Substitutions in a nanobody designed against a PadR domain protein

The target is a transcription regulator PadR N-terminal domain-containing protein from Bacteroidota.

Target sequence: MYKKLNDMENNTTSNEYVRGTLKTIVLNLLAEHDRMYGYEITQEVKDRTGGAIALTFGALYPVLHKLEQEGLLITESVEVDGRLRKYYSLTSPGNEVARAKTNDLERFVEAIKLLLAPRSLATD

Starting nanobody, numbered sequentially along the chain: QVQLQESGGGLVQPGGSLRLSCAASGFTFSDYMMSWVRQAPGEGREWVSDIIDDDGPPYYADSVKGRFTIARDNVKNTLYLLMDSLKSDDTAVYYCARERGGPGVEPGYDYWGQGTQVTVSS

Predicted starting complex, target first:
Amino acid sequence: MYKKLNDMENNTTSNEYVRGTLKTIVLNLLAEHDRMYGYEITQEVKDRTGGAIALTFGALYPVLHKLEQEGLLITESVEVDGRLRKYYSLTSPGNEVARAKTNDLERFVEAIKLLLAPRSLATD
Amino acid sequence: QVQLQESGGGLVQPGGSLRLSCAASGFTFSDYMMSWVRQAPGEGREWVSDIIDDDGPPYYADSVKGRFTIARDNVKNTLYLLMDSLKSDDTAVYYCARERGGPGVEPGYDYWGQGTQVTVSS
Repeated sequence: MYKKLNDMENNTTSNEYVRGTLKTIVLNLLAEHDRMYGYEITQEVKDRTGGAIALTFGALYPVLHKLEQEGLLITESVEVDGRLRKYYSLTSPGNEVARAKTNDLERFVEAIKLLLAPRSLATD
Repeated sequence: QVQLQESGGGLVQPGGSLRLSCAASGFTFSDYMMSWVRQAPGEGREWVSDIIDDDGPPYYADSVKGRFTIARDNVKNTLYLLMDSLKSDDTAVYYCARERGGPGVEPGYDYWGQGTQVTVSS
């Protein structure tokens, strides 16, 4: 099977890193916005990262469903201009988890940056 | 050039079936939510269905739920609408439409096809 993963010279983030951080990404975005619908979430991630993270709704939907089952977010179906839209927003426990997970991920990213910094170029 | 070209319309009897196709070109098809919208003679445009991508759940207007199926093939850059149990009320021009993208996007379509006529008549 011919497979053309990240063959362009664009810096697309590996799927394994996205999978490992996807819950935190979702919680963080929903904490920043009152509510978002699924397409809006995919577009926000693409835009804010300049395409470095390409998130599909098919990958996102199971995470949204799981978070709803855990009581961390709720879904609301709204009709806008005759069109049905499902909005996602955080519950009160969801906001608490979002804050904690975002802080933990930020610390992890800083630790990884320190580990990966070139020693010969790490001068102030 | 963004281009959307519908096909597959025609004359069908009540209870019949049709499959509509929309060939897309000039943009990265998989990046956009796609919709079917229809317009009956003398009426405004009515949203029928949309689909964000090929793995997520689609959405339908109440008037077509259980009868119509939307699908997309991101390899062939094609949007589909499978229409079963057709009724005379389904008679309309059916349009393929692309949802606007971008952060904080307002709802709405930025590109439309030319439409394909569906006529349900005994």

All structures and effects are computed rather than measured, with each effect reflecting how a structure prediction model scores the interface.

Step 1 makes the substitution Y32K in the nanobody's CDR1 and scores far below the starting design. Tyr32 only grazes the target's Tyr39, yet with lysine there the nanobody has no reliable predicted position on the target. So slight a contact does not explain the loss, though the aromatic ring may help shape the loop. The starting sequence remains the working design.

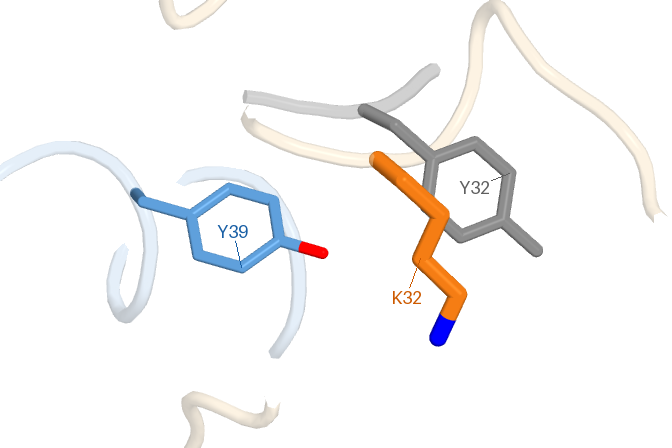
Y32K beside the target's Tyr39, with the old side chain in gray, the new one in orange and the target in blue. Each close-up shows one of several predicted models, with close polar atoms joined by dashes; only those that persist from model to model count as bonds in the text.

Step 2, E99F in CDR3, scores far below the working design and is dropped. Glu99 lies against the target's Tyr39 and forms salt bridges with its Arg83 and Arg85. Phenylalanine offers a packing surface but no charge to pair with the arginines, which probably explains why no convincing complex emerges.

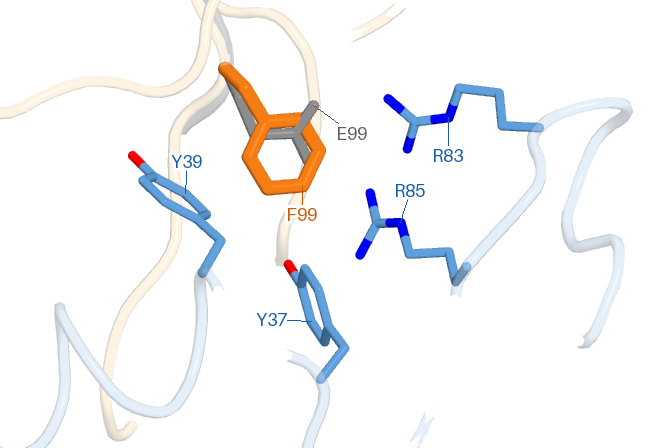
E99F overlaid on the earlier pose, with target residues Tyr37, Tyr39, Arg83 and Arg85.

Step 3 combines D53G, G56D and Y59R in CDR2 with Y109I in CDR3, and the result scores far below the working design. The nanobody's Asp53 hydrogen bonds to the target backbone at Phe57 and Gly58, and its Tyr109 both packs against and hydrogen bonds to the target's Arg83. Neither replacement can make those side-chain bonds. Gly56 and Tyr59 of the nanobody have only marginal contacts, but the variant's placement is too uncertain to apportion blame. All four substitutions are discarded.

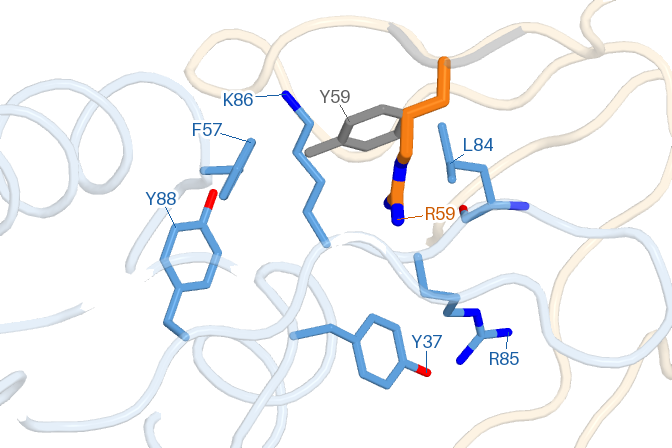
Y59R overlaid on the earlier pose, with target residues including Phe57, Leu84, Lys86 and Tyr88.

With R100L in CDR3, step 4 scores far below the working design, and arginine stays. Arg100 hydrogen bonds to the target's Tyr39 through its own backbone, as leucine could in principle do. The contacts therefore leave unexplained why the variant cannot be placed reliably.

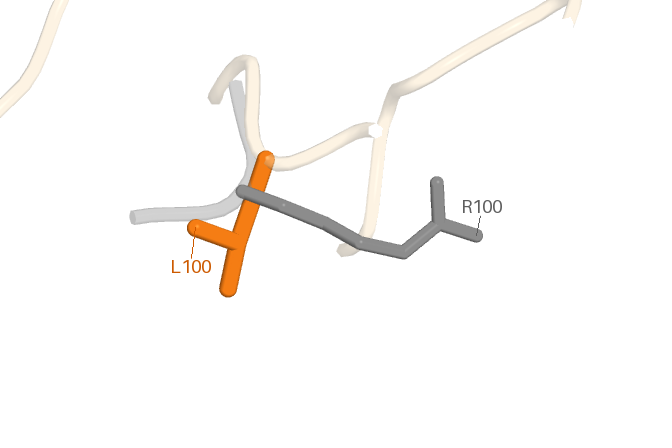
R100L overlaid on the earlier pose, with no target residue near enough to draw.

Step 5 introduces E99Y, which scores far below the working design and is not kept. Tyrosine has a hydroxyl for hydrogen bonding, but like phenylalanine it yields no well-defined complex. Both rings add bulk and remove the charge facing the target's Arg83 and Arg85, so either change could be responsible.

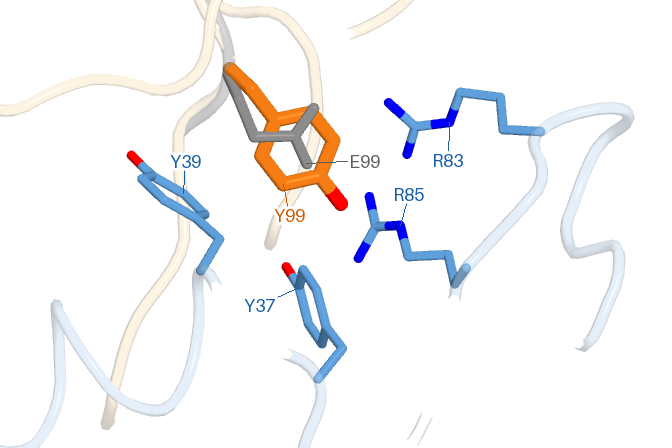
E99Y overlaid on the earlier pose, with target residues Tyr37, Tyr39, Arg83 and Arg85.

In step 6, Y59M in CDR2 scores above the working design. Tyr59 skims the target's Phe57, Leu84, Lys86 and Tyr88 without settling against any of them, whereas Met59 packs against Leu84. A flexible, nonpolar side chain probably fits the leucine's surface more easily than a rigid ring does. This variant becomes the working design.

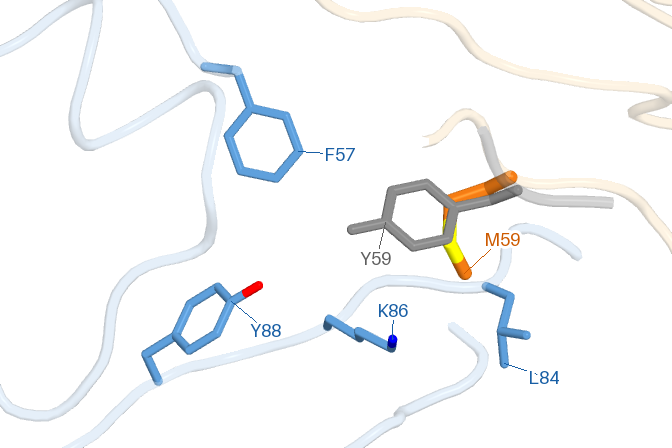
Y59M among target residues Phe57, Leu84, Lys86 and Tyr88.

Step 7 joins Y32M to three adjacent CDR3 substitutions, P107N, G108Y and Y109P, and scores far below the working design. Of the four original residues, only Tyr109 has substantial contacts, with the target's Arg83. Proline gives up the aromatic ring and hydroxyl, and moving a proline while removing a glycine may also reshape the loop. No dependable pose is available to test these ideas, and the set is dropped.

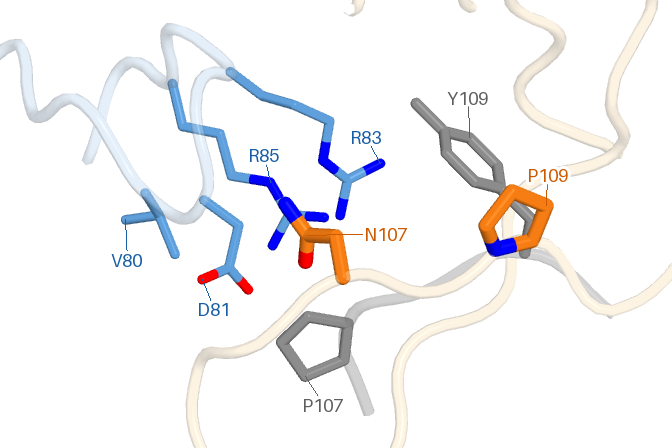
P107N and Y109P overlaid on the earlier pose, with target residues Val80, Asp81, Arg83 and Arg85.

Step 8 makes D31G and M33I in CDR1, G56A in CDR2 and G102I in CDR3, and together they score above the working design. Gly31 keeps a backbone hydrogen bond to the target's Gln43 but gives up the aspartate's packing and salt bridge with its Lys46. Ile33 rests against the target's Tyr39, as methionine does before the change. Ala56 has no consistent contact, and position 102 exchanges a backbone hydrogen bond to Gln43 for a faint contact with the target's Glu40.

The benefit seems to arise elsewhere, as the nanobody shifts on the target. Its Tyr32 now packs against Gln43 and hydrogen bonds to Lys46, and its Glu99 gains a hydrogen bond to the target's Tyr37. In exchange, framework residue Trp47 leaves the target's Leu84, and Ile52 of CDR2 leaves the target's Gly38 and Tyr39. No single substitution can be credited, and all four join Y59M in the working design.

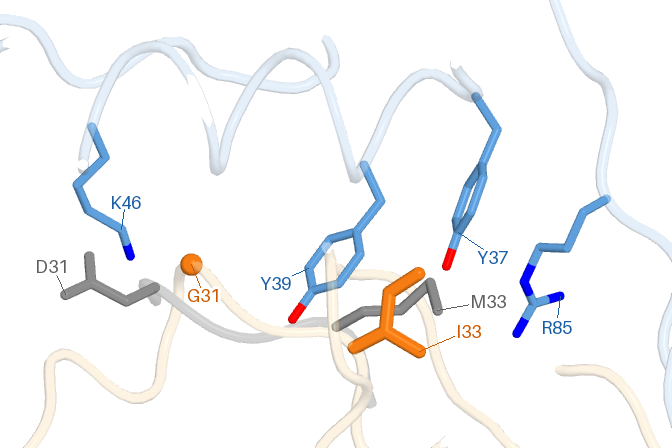
D31G and M33I with target residues Tyr37, Tyr39, Lys46 and Arg85.

Step 9, comprising D50Y, D54G and D55I in CDR2 along with E99F, scores far below the working design. Four acidic side chains disappear, and so does any clear predicted pose. The nanobody's Asp54 and Asp55 are peripheral, but its Asp50 and Glu99 each form salt bridges with the target's Arg83 and Arg85. Depriving the arginines of both partners is the likeliest cause. The variant is set aside.

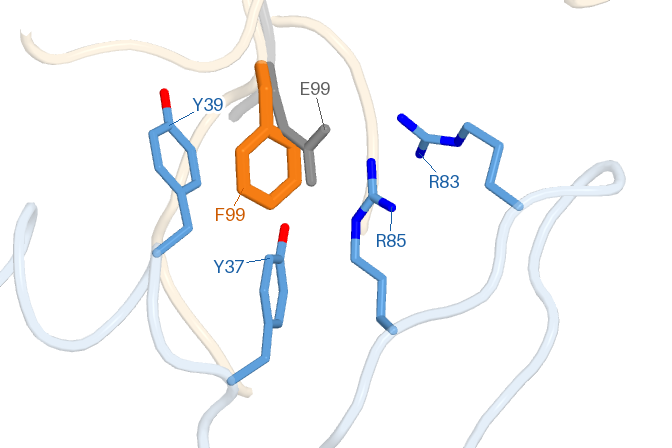
E99F overlaid on the earlier pose, beside the target's Tyr37, Tyr39, Arg83 and Arg85.

Step 10 applies I33D, E99Y, P107L and Y109N, and scores far below the working design, which is retained. Aspartate puts a charge where Ile33 meets the ring of the target's Tyr39. Leucine replaces a proline that now sits against the target's Tyr37, Val80 and Tyr87, and the other two substitutions remove partners of its Arg83. The modelled arrangement is uncertain, and E99Y, already damaging alone, may be enough to account for it.

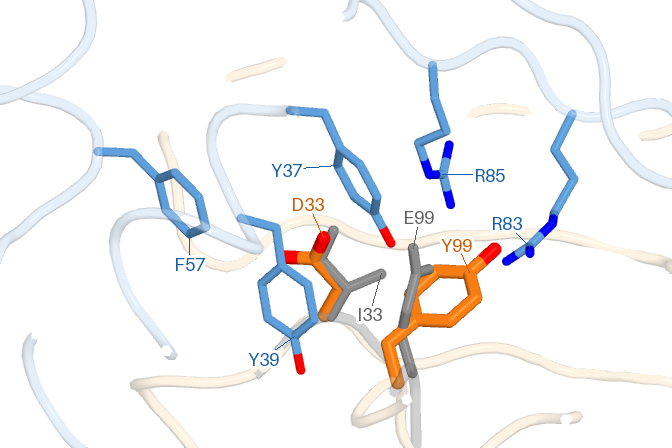
E99Y and I33D overlaid on the earlier pose, with target residues Tyr37, Tyr39, Phe57, Arg83 and Arg85.

Four CDR3 substitutions, R100F, I102N, P103Y and P107W, make up step 11, which scores far below the working design. Beforehand, the backbone of Arg100 bonds to the target's Tyr37, while the loop's Pro103 lies against target residues His33, Met36 and Glu44, and its Pro107 against the patch around the target's Val80. Large aromatic groups may crowd these surfaces, and losing both prolines may loosen the loop. The variant finds no settled position even with Glu99 intact, and it is discarded.

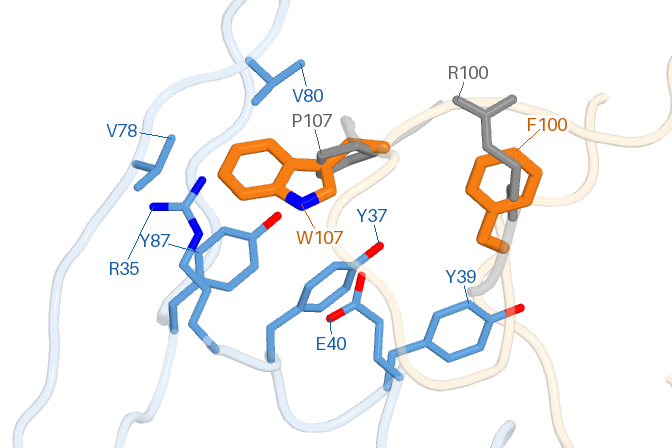
P107W and R100F overlaid on the earlier pose, with target residues including Tyr37, Tyr39, Val80 and Tyr87.

In step 12, the combination of I33E, D55G, E99F and I102G scores far below the working design and is dropped. The nanobody's Asp55 and Ile102 hardly reach the target. More plausible reasons for the poorly defined complex are the loss of Glu99's salt bridges and the arrival of a charge where Ile33 packs against the target's Tyr39. The new glutamate at position 33 does not compensate in this combination.

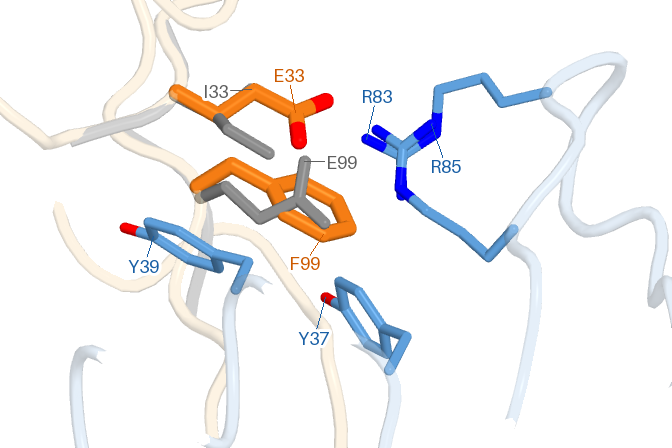
E99F and I33E overlaid on the earlier pose, with target residues Tyr37, Tyr39, Arg83 and Arg85.

Step 13 brings Y32T, I33Q, E99T and G101L, and scores far below the working design. Here the nanobody adopts a different pose. Its Gln33 packs against the target's Thr56 and hydrogen bonds to the backbone of neighboring Phe57, its Thr99 leans on that same phenylalanine, and its Leu101 meets the target's Tyr39. Position 99 loses its salt bridges, however, and Thr32 keeps neither of the tyrosine's contacts with the target's Gln43 and Lys46. The new contacts appear to be a poor exchange, and the variant is not kept. Because threonine is small, the result hints that charge matters at position 99 apart from size, although the accompanying substitutions prevent a firm conclusion.

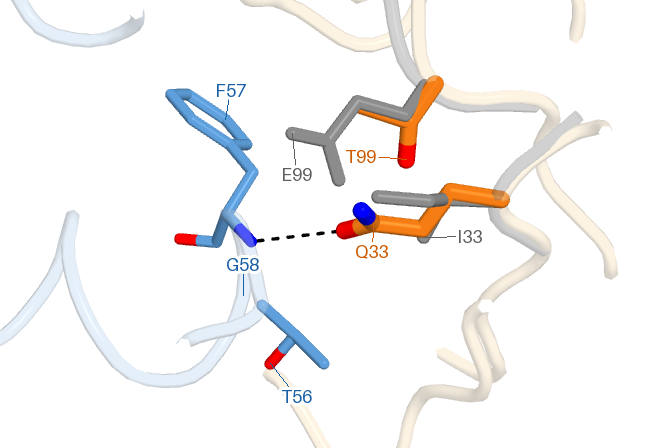
E99T and I33Q with target residues Thr56, Phe57 and Gly58, the previous nanobody overlaid on the new pose.

With I33M, D54V, E106V and P107M, step 14 scores far below the working design. Met33 restores the starting residue, and the nanobody's Asp54 only brushes the target's Met1 and Lys3. Suspicion therefore falls on the loss of Glu106 and Pro107 in CDR3, which both pack against the target's Val80, but no trustworthy pose confirms it. The working design stands.

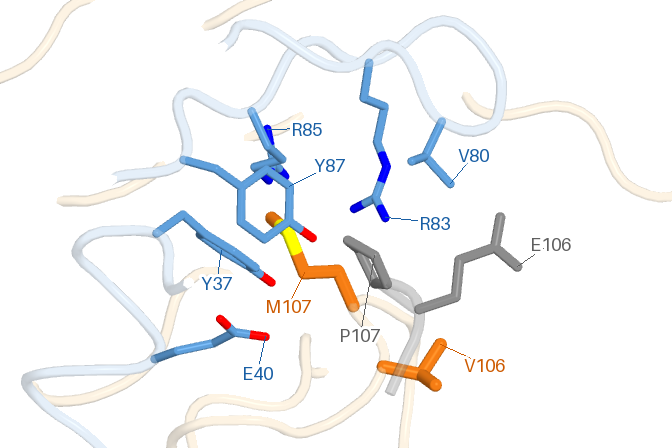
P107M and E106V overlaid on the earlier pose, with target residues including Tyr37, Val80 and Tyr87.

Step 15 combines Y32Q, I52V, D55W and R100W, and the variant scores far below the working design. Glutamine removes the tyrosine that engages the target's Gln43 and Lys46, and valine shortens the side chain resting on its Phe57. Two bulky tryptophans also replace charged residues. The predicted placement is unreliable, the causes cannot be separated, and the substitutions are dropped.

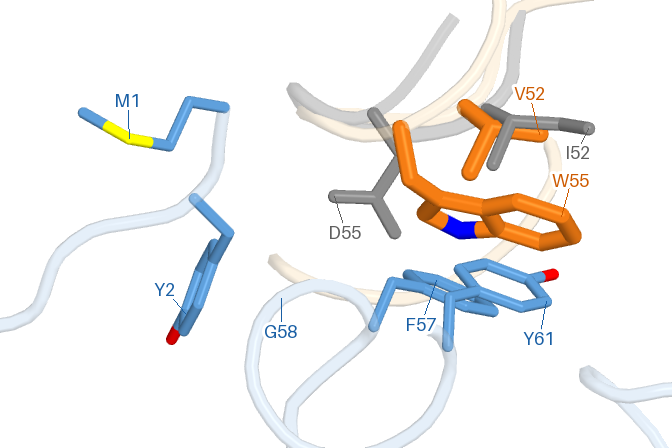
D55W and I52V overlaid on the earlier pose, with target residues Met1, Tyr2, Phe57, Gly58 and Tyr61.

The best design overall is that of step 8, carrying D31G, M33I, G56A, Y59M and G102I. It scores far above the starting nanobody, and its interface is predicted with moderate confidence.

Final sequence: QVQLQESGGGLVQPGGSLRLSCAASGFTFSGYIMSWVRQAPGEGREWVSDIIDDDAPPMYADSVKGRFTIARDNVKNTLYLLMDSLKSDDTAVYYCARERGIPGVEPGYDYWGQGTQVTVSS

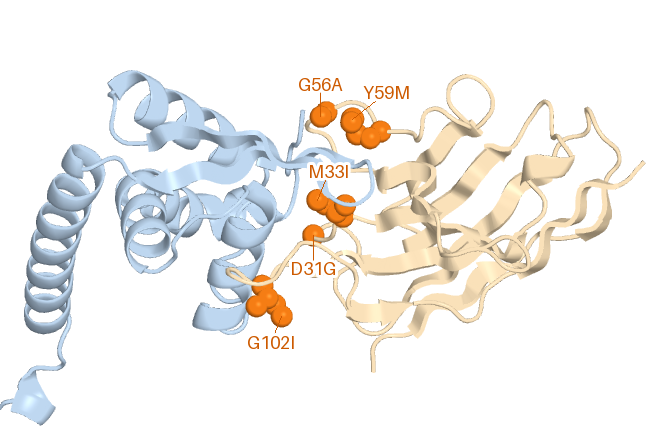
The final complex, with the target in pale blue, the nanobody in pale orange and side chains that differ from the start as orange spheres.

The predictions favor a binder that meets the target's Arg83 and Arg85 with acidic side chains, here Asp50 and Glu99, and flanks Arg83 with aromatic ones, here Trp47 and Tyr109. Around this charged center they favor medium-sized nonpolar residues: Ile33 against the target's Tyr39, Ile52 against its Phe57, and methionine over tyrosine at position 59. The nanobody's Tyr32 supplies a ring and a hydrogen bond for the target helix bearing Gln43 and Lys46. In CDR3, compact prolines at 103 and 107 cover the target patches around Met36 and Val80.

The clearest changes to avoid are an aromatic residue at 99, lysine at 32 and leucine at 100, each of which scores far lower on its own. Combinations that put a charge at 33, replace the CDR3 prolines or remove Tyr109 are also disfavored, although the share of each substitution remains unknown.